The starting design is a 63-residue minibinder that lays two helices and a short tail against a MarR family winged helix-turn-helix transcriptional regulator from Nocardioidaceae.

Target: MTSMTAFTQTPAWTLATALGRYEQTRREVEVASTLGRAELRLMWLLAQGDPMTLRDVADHLGLEQSTVNRQVNTALEAGLVRRFRAPGCSVYQIEVTEHGAQLFSEDAAWNLGLLDKALAALPPEQRITFPALLSEFVEAYAHALTSSHPAGQVSTRP

Starting design: SEEYPEDFQELIRDMRSLRRLARYLRENSGDGDDDEAIEIVEEVYSDLKKVFDSFFSFFIRPN

The binder's first helix runs from Y4 and F8, near the target's A109 and L112, to R19 and R23, which pair with the target's D50. Its second helix presents F52, F55, F56 and F59 to a surface that includes the target's L40, W44, F104 and A108. The tail ends beside a group of target arginines. All structures and changes in binding described here are computed, and none has been measured.

## Round 1: I12K

I12K ranks far worse than the starting design. The binder's I12 rests against the target's A47 and F104, and with lysine there, no reliable complex is predicted. The likely problem is a charge pushed into a greasy patch with nothing to balance it.

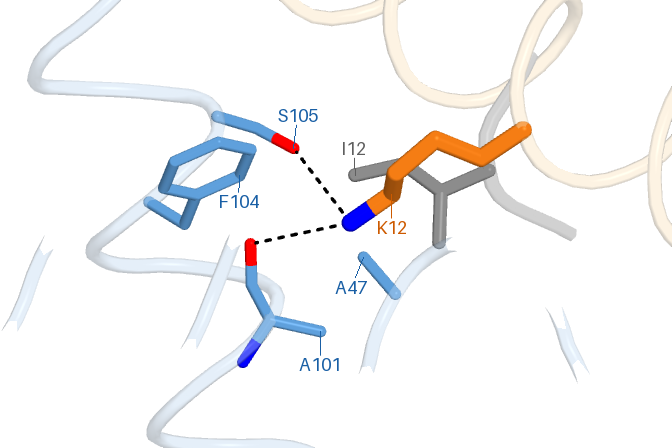
I12K near the target's A47 and F104, with the old side chain in gray, the new one in orange and target residues in blue. Only one of the repeated predictions is pictured each time, with dashes for its possible hydrogen bonds; a bond that most other predictions lack is treated as absent in the text.

## Round 2: F8V+F56V+R61E

This combination also ranks far worse. The binder's F8 covers the target's S105, A108, A109 and L112, F56 lies on W44, and R61 sits near the like-charged R27 and R37. The mutant has no dependable placement. Shrinking two rings to valine may cost more than a friendlier charge can repay, but the effects cannot be separated.

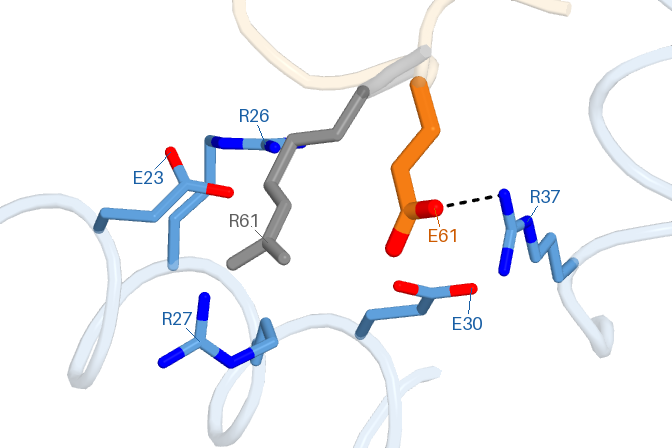
R61E with the target's E23, R26, R27, E30 and R37.

## Round 3: F52Y

With F52Y, the design ranks better and becomes the current lead. The ring keeps its contacts with the target's W44, Q48 and F104, adds A47, and now hydrogen bonds to the backbone of W44. Tyrosine probably suits this spot because its hydroxyl finds a partner without sacrificing the ring's packing. Elsewhere, the binder's R16 gains a salt bridge to the target's E98, while D53 loses its hydrogen bond to W44.

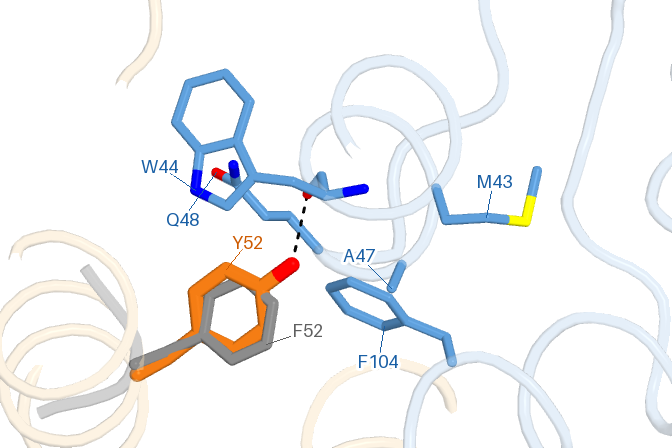
F52Y among the target's W44, A47, Q48 and F104.

## Round 4: F8R

F8R ranks far worse than the current lead. Phenylalanine's snug fit over the target's A108, A109 and L112 gives way to a complex too uncertain to interpret. Alanine and leucine offer nothing to arginine's charge, which probably explains the drop.

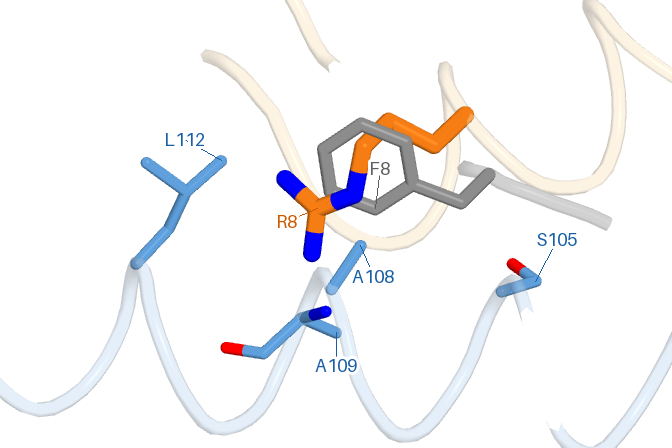
F8R beside the target's S105, A108, A109 and L112.

## Round 5: I60L

I60L leaves the ranking about the same and is not kept. In the binder's tail, isoleucine touches the target's L40 and R41, whereas leucine touches L40 and W44. Either nonpolar shape seems adequate.

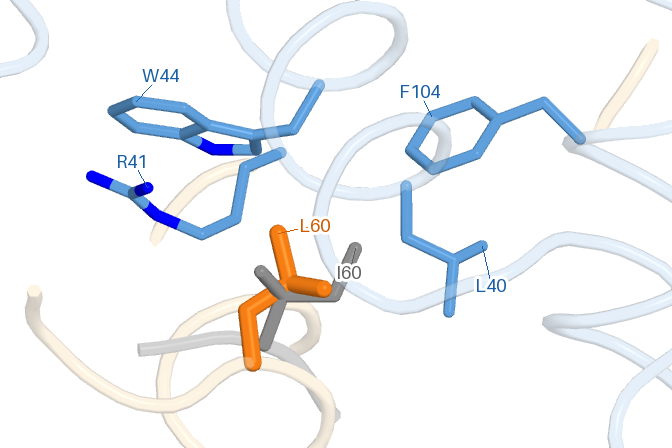
I60L near the target's L40, R41 and W44.

## Round 6: Y45K

The design ranks worse with Y45K. The binder's tyrosine hydrogen bonds to the backbone of the target's Q48, and lysine finds no lasting contact. The binder's R16 also loses touch with the target's V96 and E98, so the cost may extend beyond the one bond.

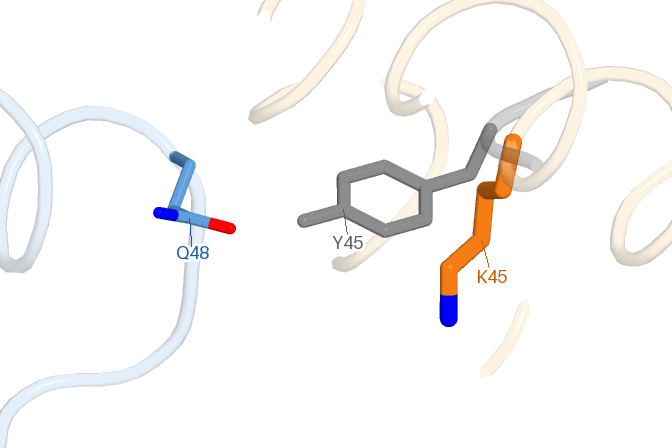
Y45K and the target's Q48.

## Round 7: F59L

F59L ranks better and joins F52Y in the current lead. Leucine keeps the target's A108 and N111 but gives up L40 and D107, so a longer list of contacts is not always an advantage. A smaller nonpolar group may fit more easily here. The binder's R61 also gains a salt bridge to the target's E23, though it comes near the like-charged R27.

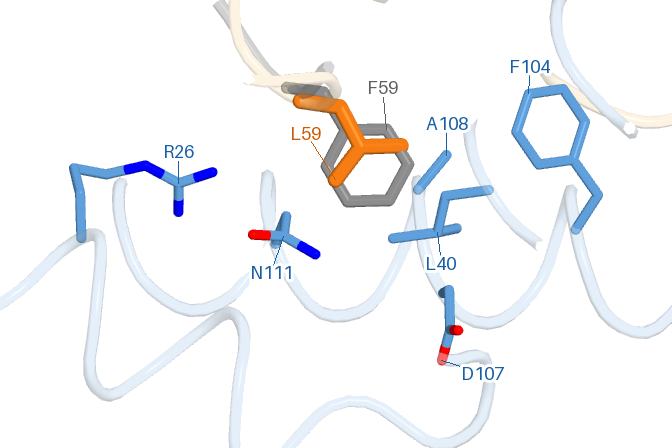
F59L with the target's L40, D107, A108 and N111.

## Round 8: L59E

Changing the same position again, L59E ranks worse. Glutamate hydrogen bonds to the target's N111, but it loses leucine's contact with A108 and sits near the negative D107. Repulsion and lost packing plausibly outweigh the new bond. The salt bridge from the binder's R61 to the target's E23 also disappears.

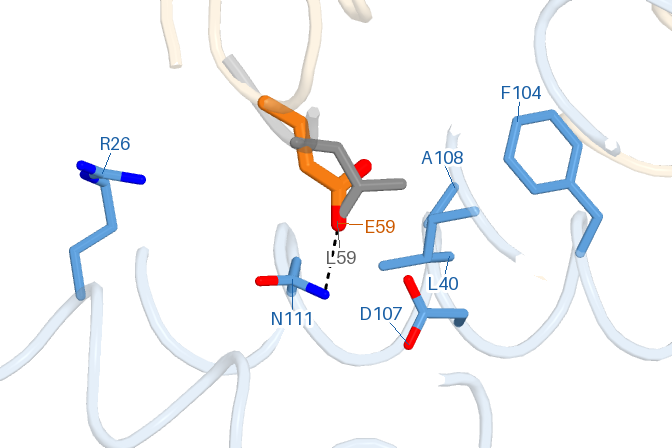
L59E beside the target's D107, A108 and N111.

## Round 9: P5Y+R16I+V44T

Together these rank better, and all three enter the current lead. Where the binder's P5 touches the target's A109, tyrosine spreads over Q102, S105 and E106. I16 stays against the target's G49 but lacks arginine's hydrogen bond to the backbone of V96. The binder's position 44 has no regular target contact before or after. The tyrosine's wider coverage is a plausible source of the gain, but none of these mutations is tested alone.

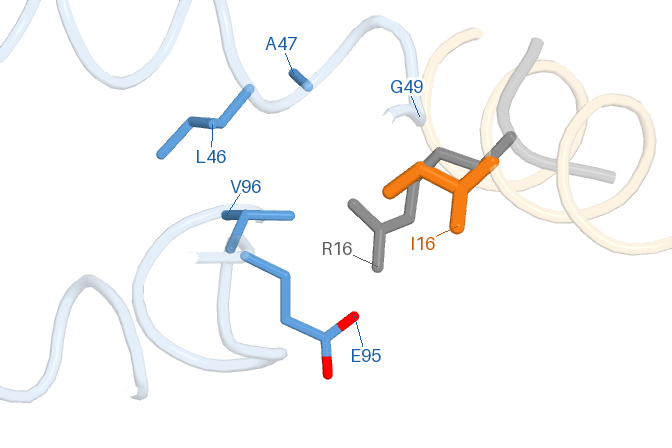
R16I near the target's G49, E95 and V96.

## Round 10: Q9S+V51I+F56H

This set ranks worse. The binder's Q9 lies against the target's S105, which serine only grazes, and position 51 stays clear of the target. F56 spans the target's W44, F104 and A108, while histidine retains only W44. That lost packing is a likely contributor, although this round cannot isolate it.

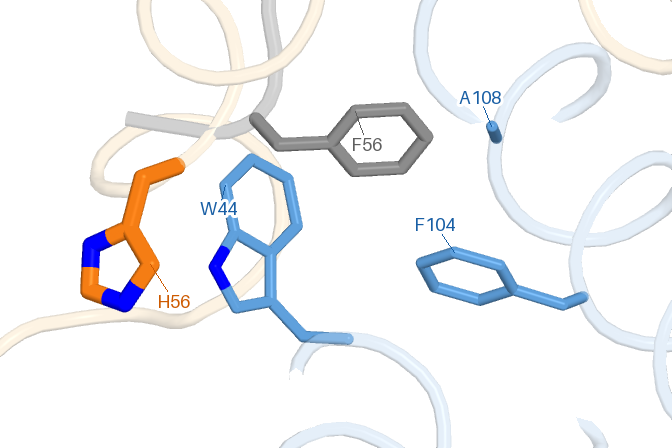
F56H with the target's W44, F104 and A108.

## Round 11: D14E+F56H+I60V

The ranking is far worse for this trio. Neither residue at the binder's position 14 holds a target contact. H56 again keeps only the target's W44, and V60 stays on R41 and W44 but no longer reaches L40. The binder's F8 and F55 lose contacts too, suggesting a wider loosening of the nonpolar interface.

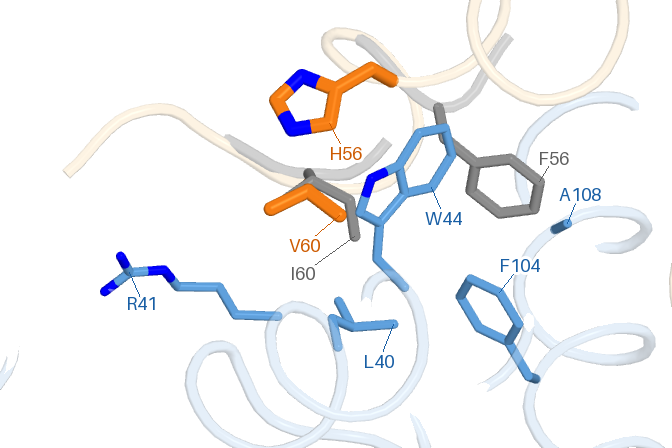
I60V and F56H near the target's L40, R41, W44, F104 and A108.

## Round 12: F56H

On its own, F56H ranks far worse. Contacts with the target's F104 and A108 vanish, and the neighboring binder residue F55 also lets go of A108. The smaller, more polar ring seems a poor match for this hydrophobic surface. This mutation is enough to account for the previous two declines, though the contacts do not explain why round 10 suffers less.

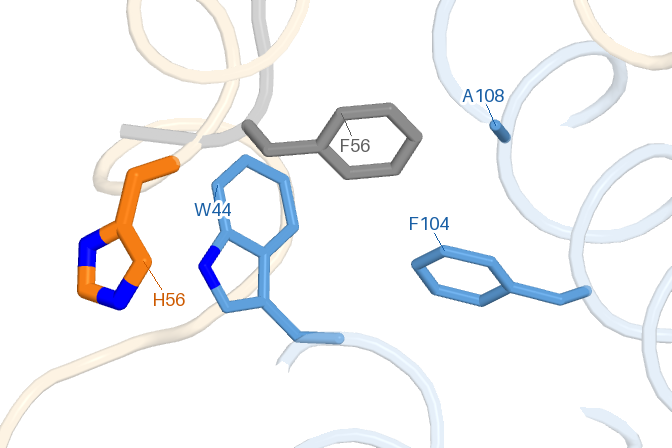
F56H beside the target's W44, F104 and A108.

## Round 13: E10K

E10K makes no real difference to the ranking, and the current lead stands. Neither side chain engages the target, which is probably why reversing the charge matters so little.

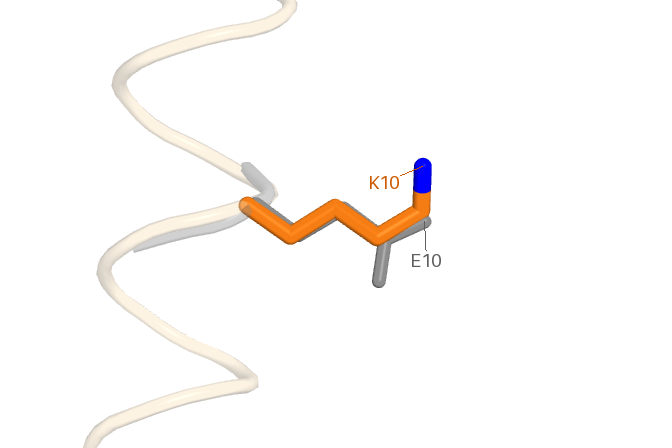
E10K, with no target residue close enough to draw.

## Round 14: L48K

L48K ranks about level with the current lead and is dropped. The binder's position 48 has no sustained target contact as leucine or lysine. Unlike at position 12, a new charge here has no target patch to disturb.

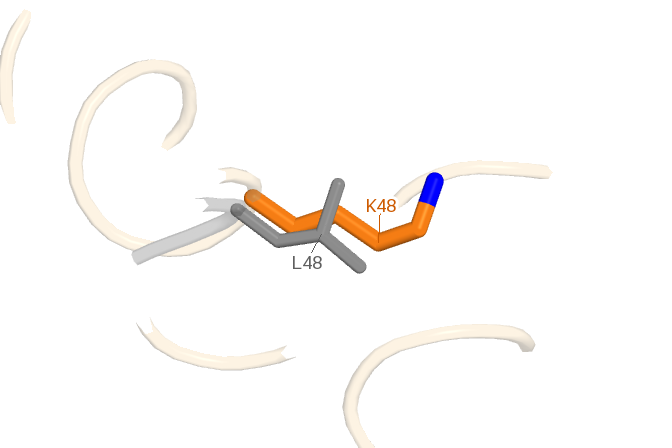
L48K, with no target residue within drawing range.

## Round 15: F55L

With F55L, the design ranks worse. The binder's phenylalanine rests on the target's A108 and L112, and leucine holds neither. The binder's F8 loses L112 as well. The swap that helps at position 59 apparently leaves this side chain too short to do its job.

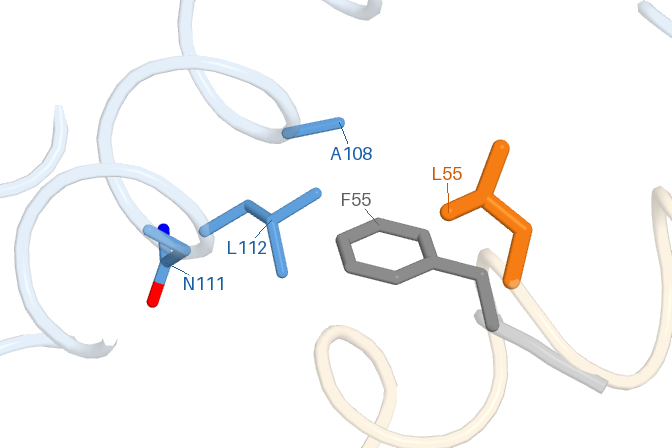
F55L near the target's A108, N111 and L112.

## Round 16: E2S

The ranking is essentially unmoved by E2S, which is not carried forward. This position at the start of the binder's first helix has no stable target contact in either form, so little seems to be at stake.

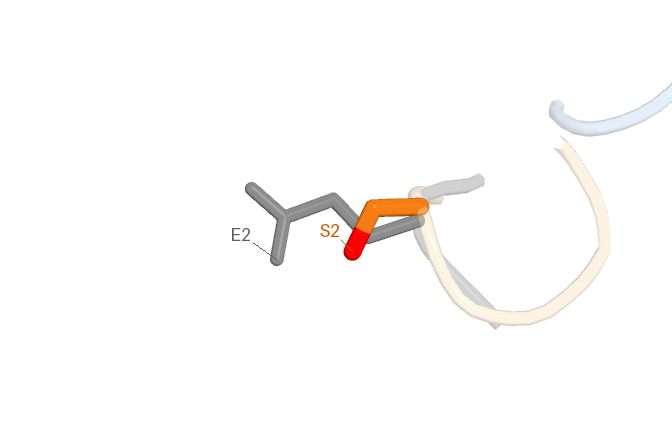
E2S, with no target residue near enough to show.

## Round 17: Q9E

Q9E ties, more or less, with the current lead and is set aside. Glutamine lies against the target's S105, while glutamate only brushes it. That contact appears to contribute little.

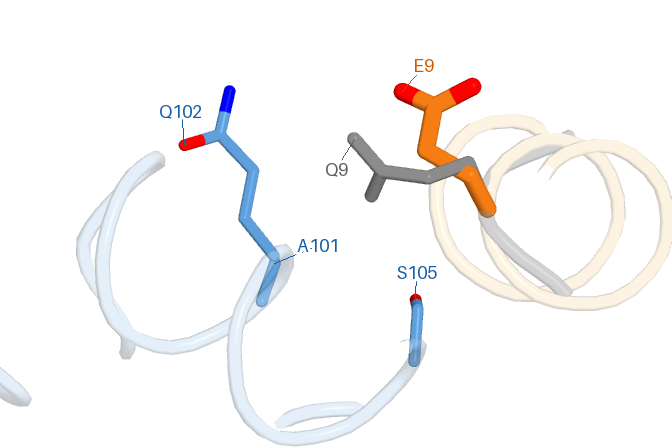
Q9E near the target's A101, Q102 and S105.

## Round 18: Y4D+Q9M+N63I

These three together rank about the same, leaving the current lead in place. The binder's D4 still touches the target's A109 and L112, but it loses G113 and replaces tyrosine's hydrogen bond to D116 with a like-charge approach. M9 extends from the target's S105 to A101 and Q102. I63 trades a hydrogen bond to the target's R37 for contact with R27. Gains and losses may cancel, or each may be small.

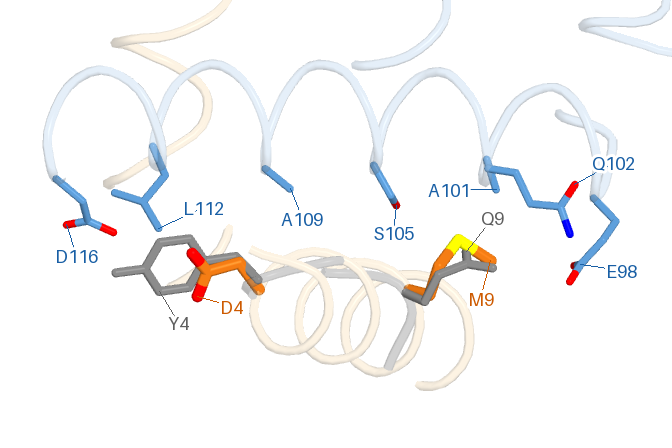
Y4D and Q9M with target residues including A101, Q102, S105, A109, L112 and D116.

## Round 19: K49N

K49N ranks far worse. The binder's lysine hardly meets the target's Q48, and asparagine actually forms a hydrogen bond to it. Meanwhile, the binder's M15 loses its contact with Q48, and R23 loses the target's P51. The new bond may disturb the surrounding fit, but the contacts do not explain so large a drop.

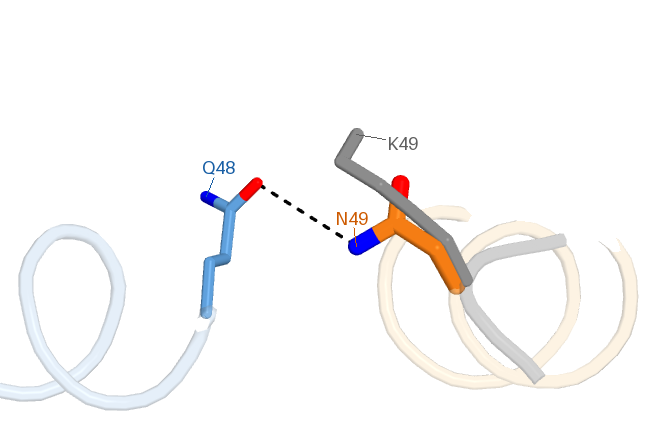
K49N and the target's Q48.

## What this target wants

The best design is the lead from round 9. It carries P5Y+R16I+V44T+F52Y+F59L, ranks far better than the start, and has a confidently predicted interface.

Final design: SEEYYEDFQELIRDMISLRRLARYLRENSGDGDDDEAIEIVEETYSDLKKVYDSFFSFLIRPN

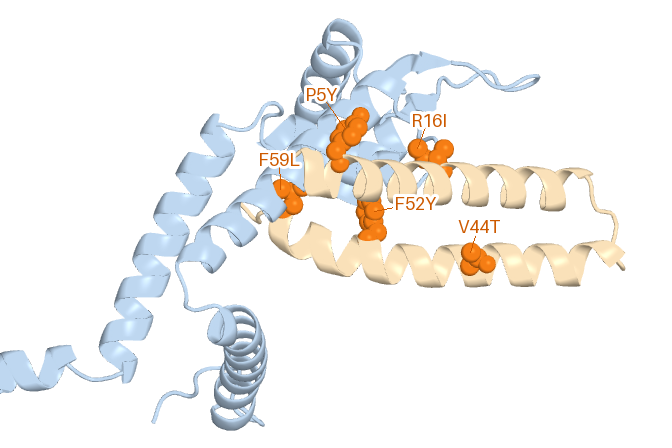
The final complex, with the target in pale blue, the binder in pale orange and the side chains that differ from the start as orange spheres.

The predictions favor a nonpolar center over the target's W44, F104, A108 and L112. On the binder, that means phenylalanine at 8, 55 and 56 and isoleucine at 12. Position 59 does best with leucine among the residues tried, and 60 accepts leucine or isoleucine.

They also favor tyrosines at binder positions 45 and 52, where hydroxyls can reach the target's backbone at Q48 and W44, and lysine over asparagine at 49. The binder's Y5, I16 and T44 are supported only as a group. Its R19 and R23 pair with the target's D50 in both the first and final designs, but their importance is untested. Binder positions 2, 9, 10 and 48 tolerate the single changes tried.

For predicted binding, avoid positive charges at binder positions 8 and 12, a negative charge at 59 beside the target's D107, and smaller or more polar replacements for the rings at 55 and 56. A new hydrogen bond is most promising when the packing around it stays intact.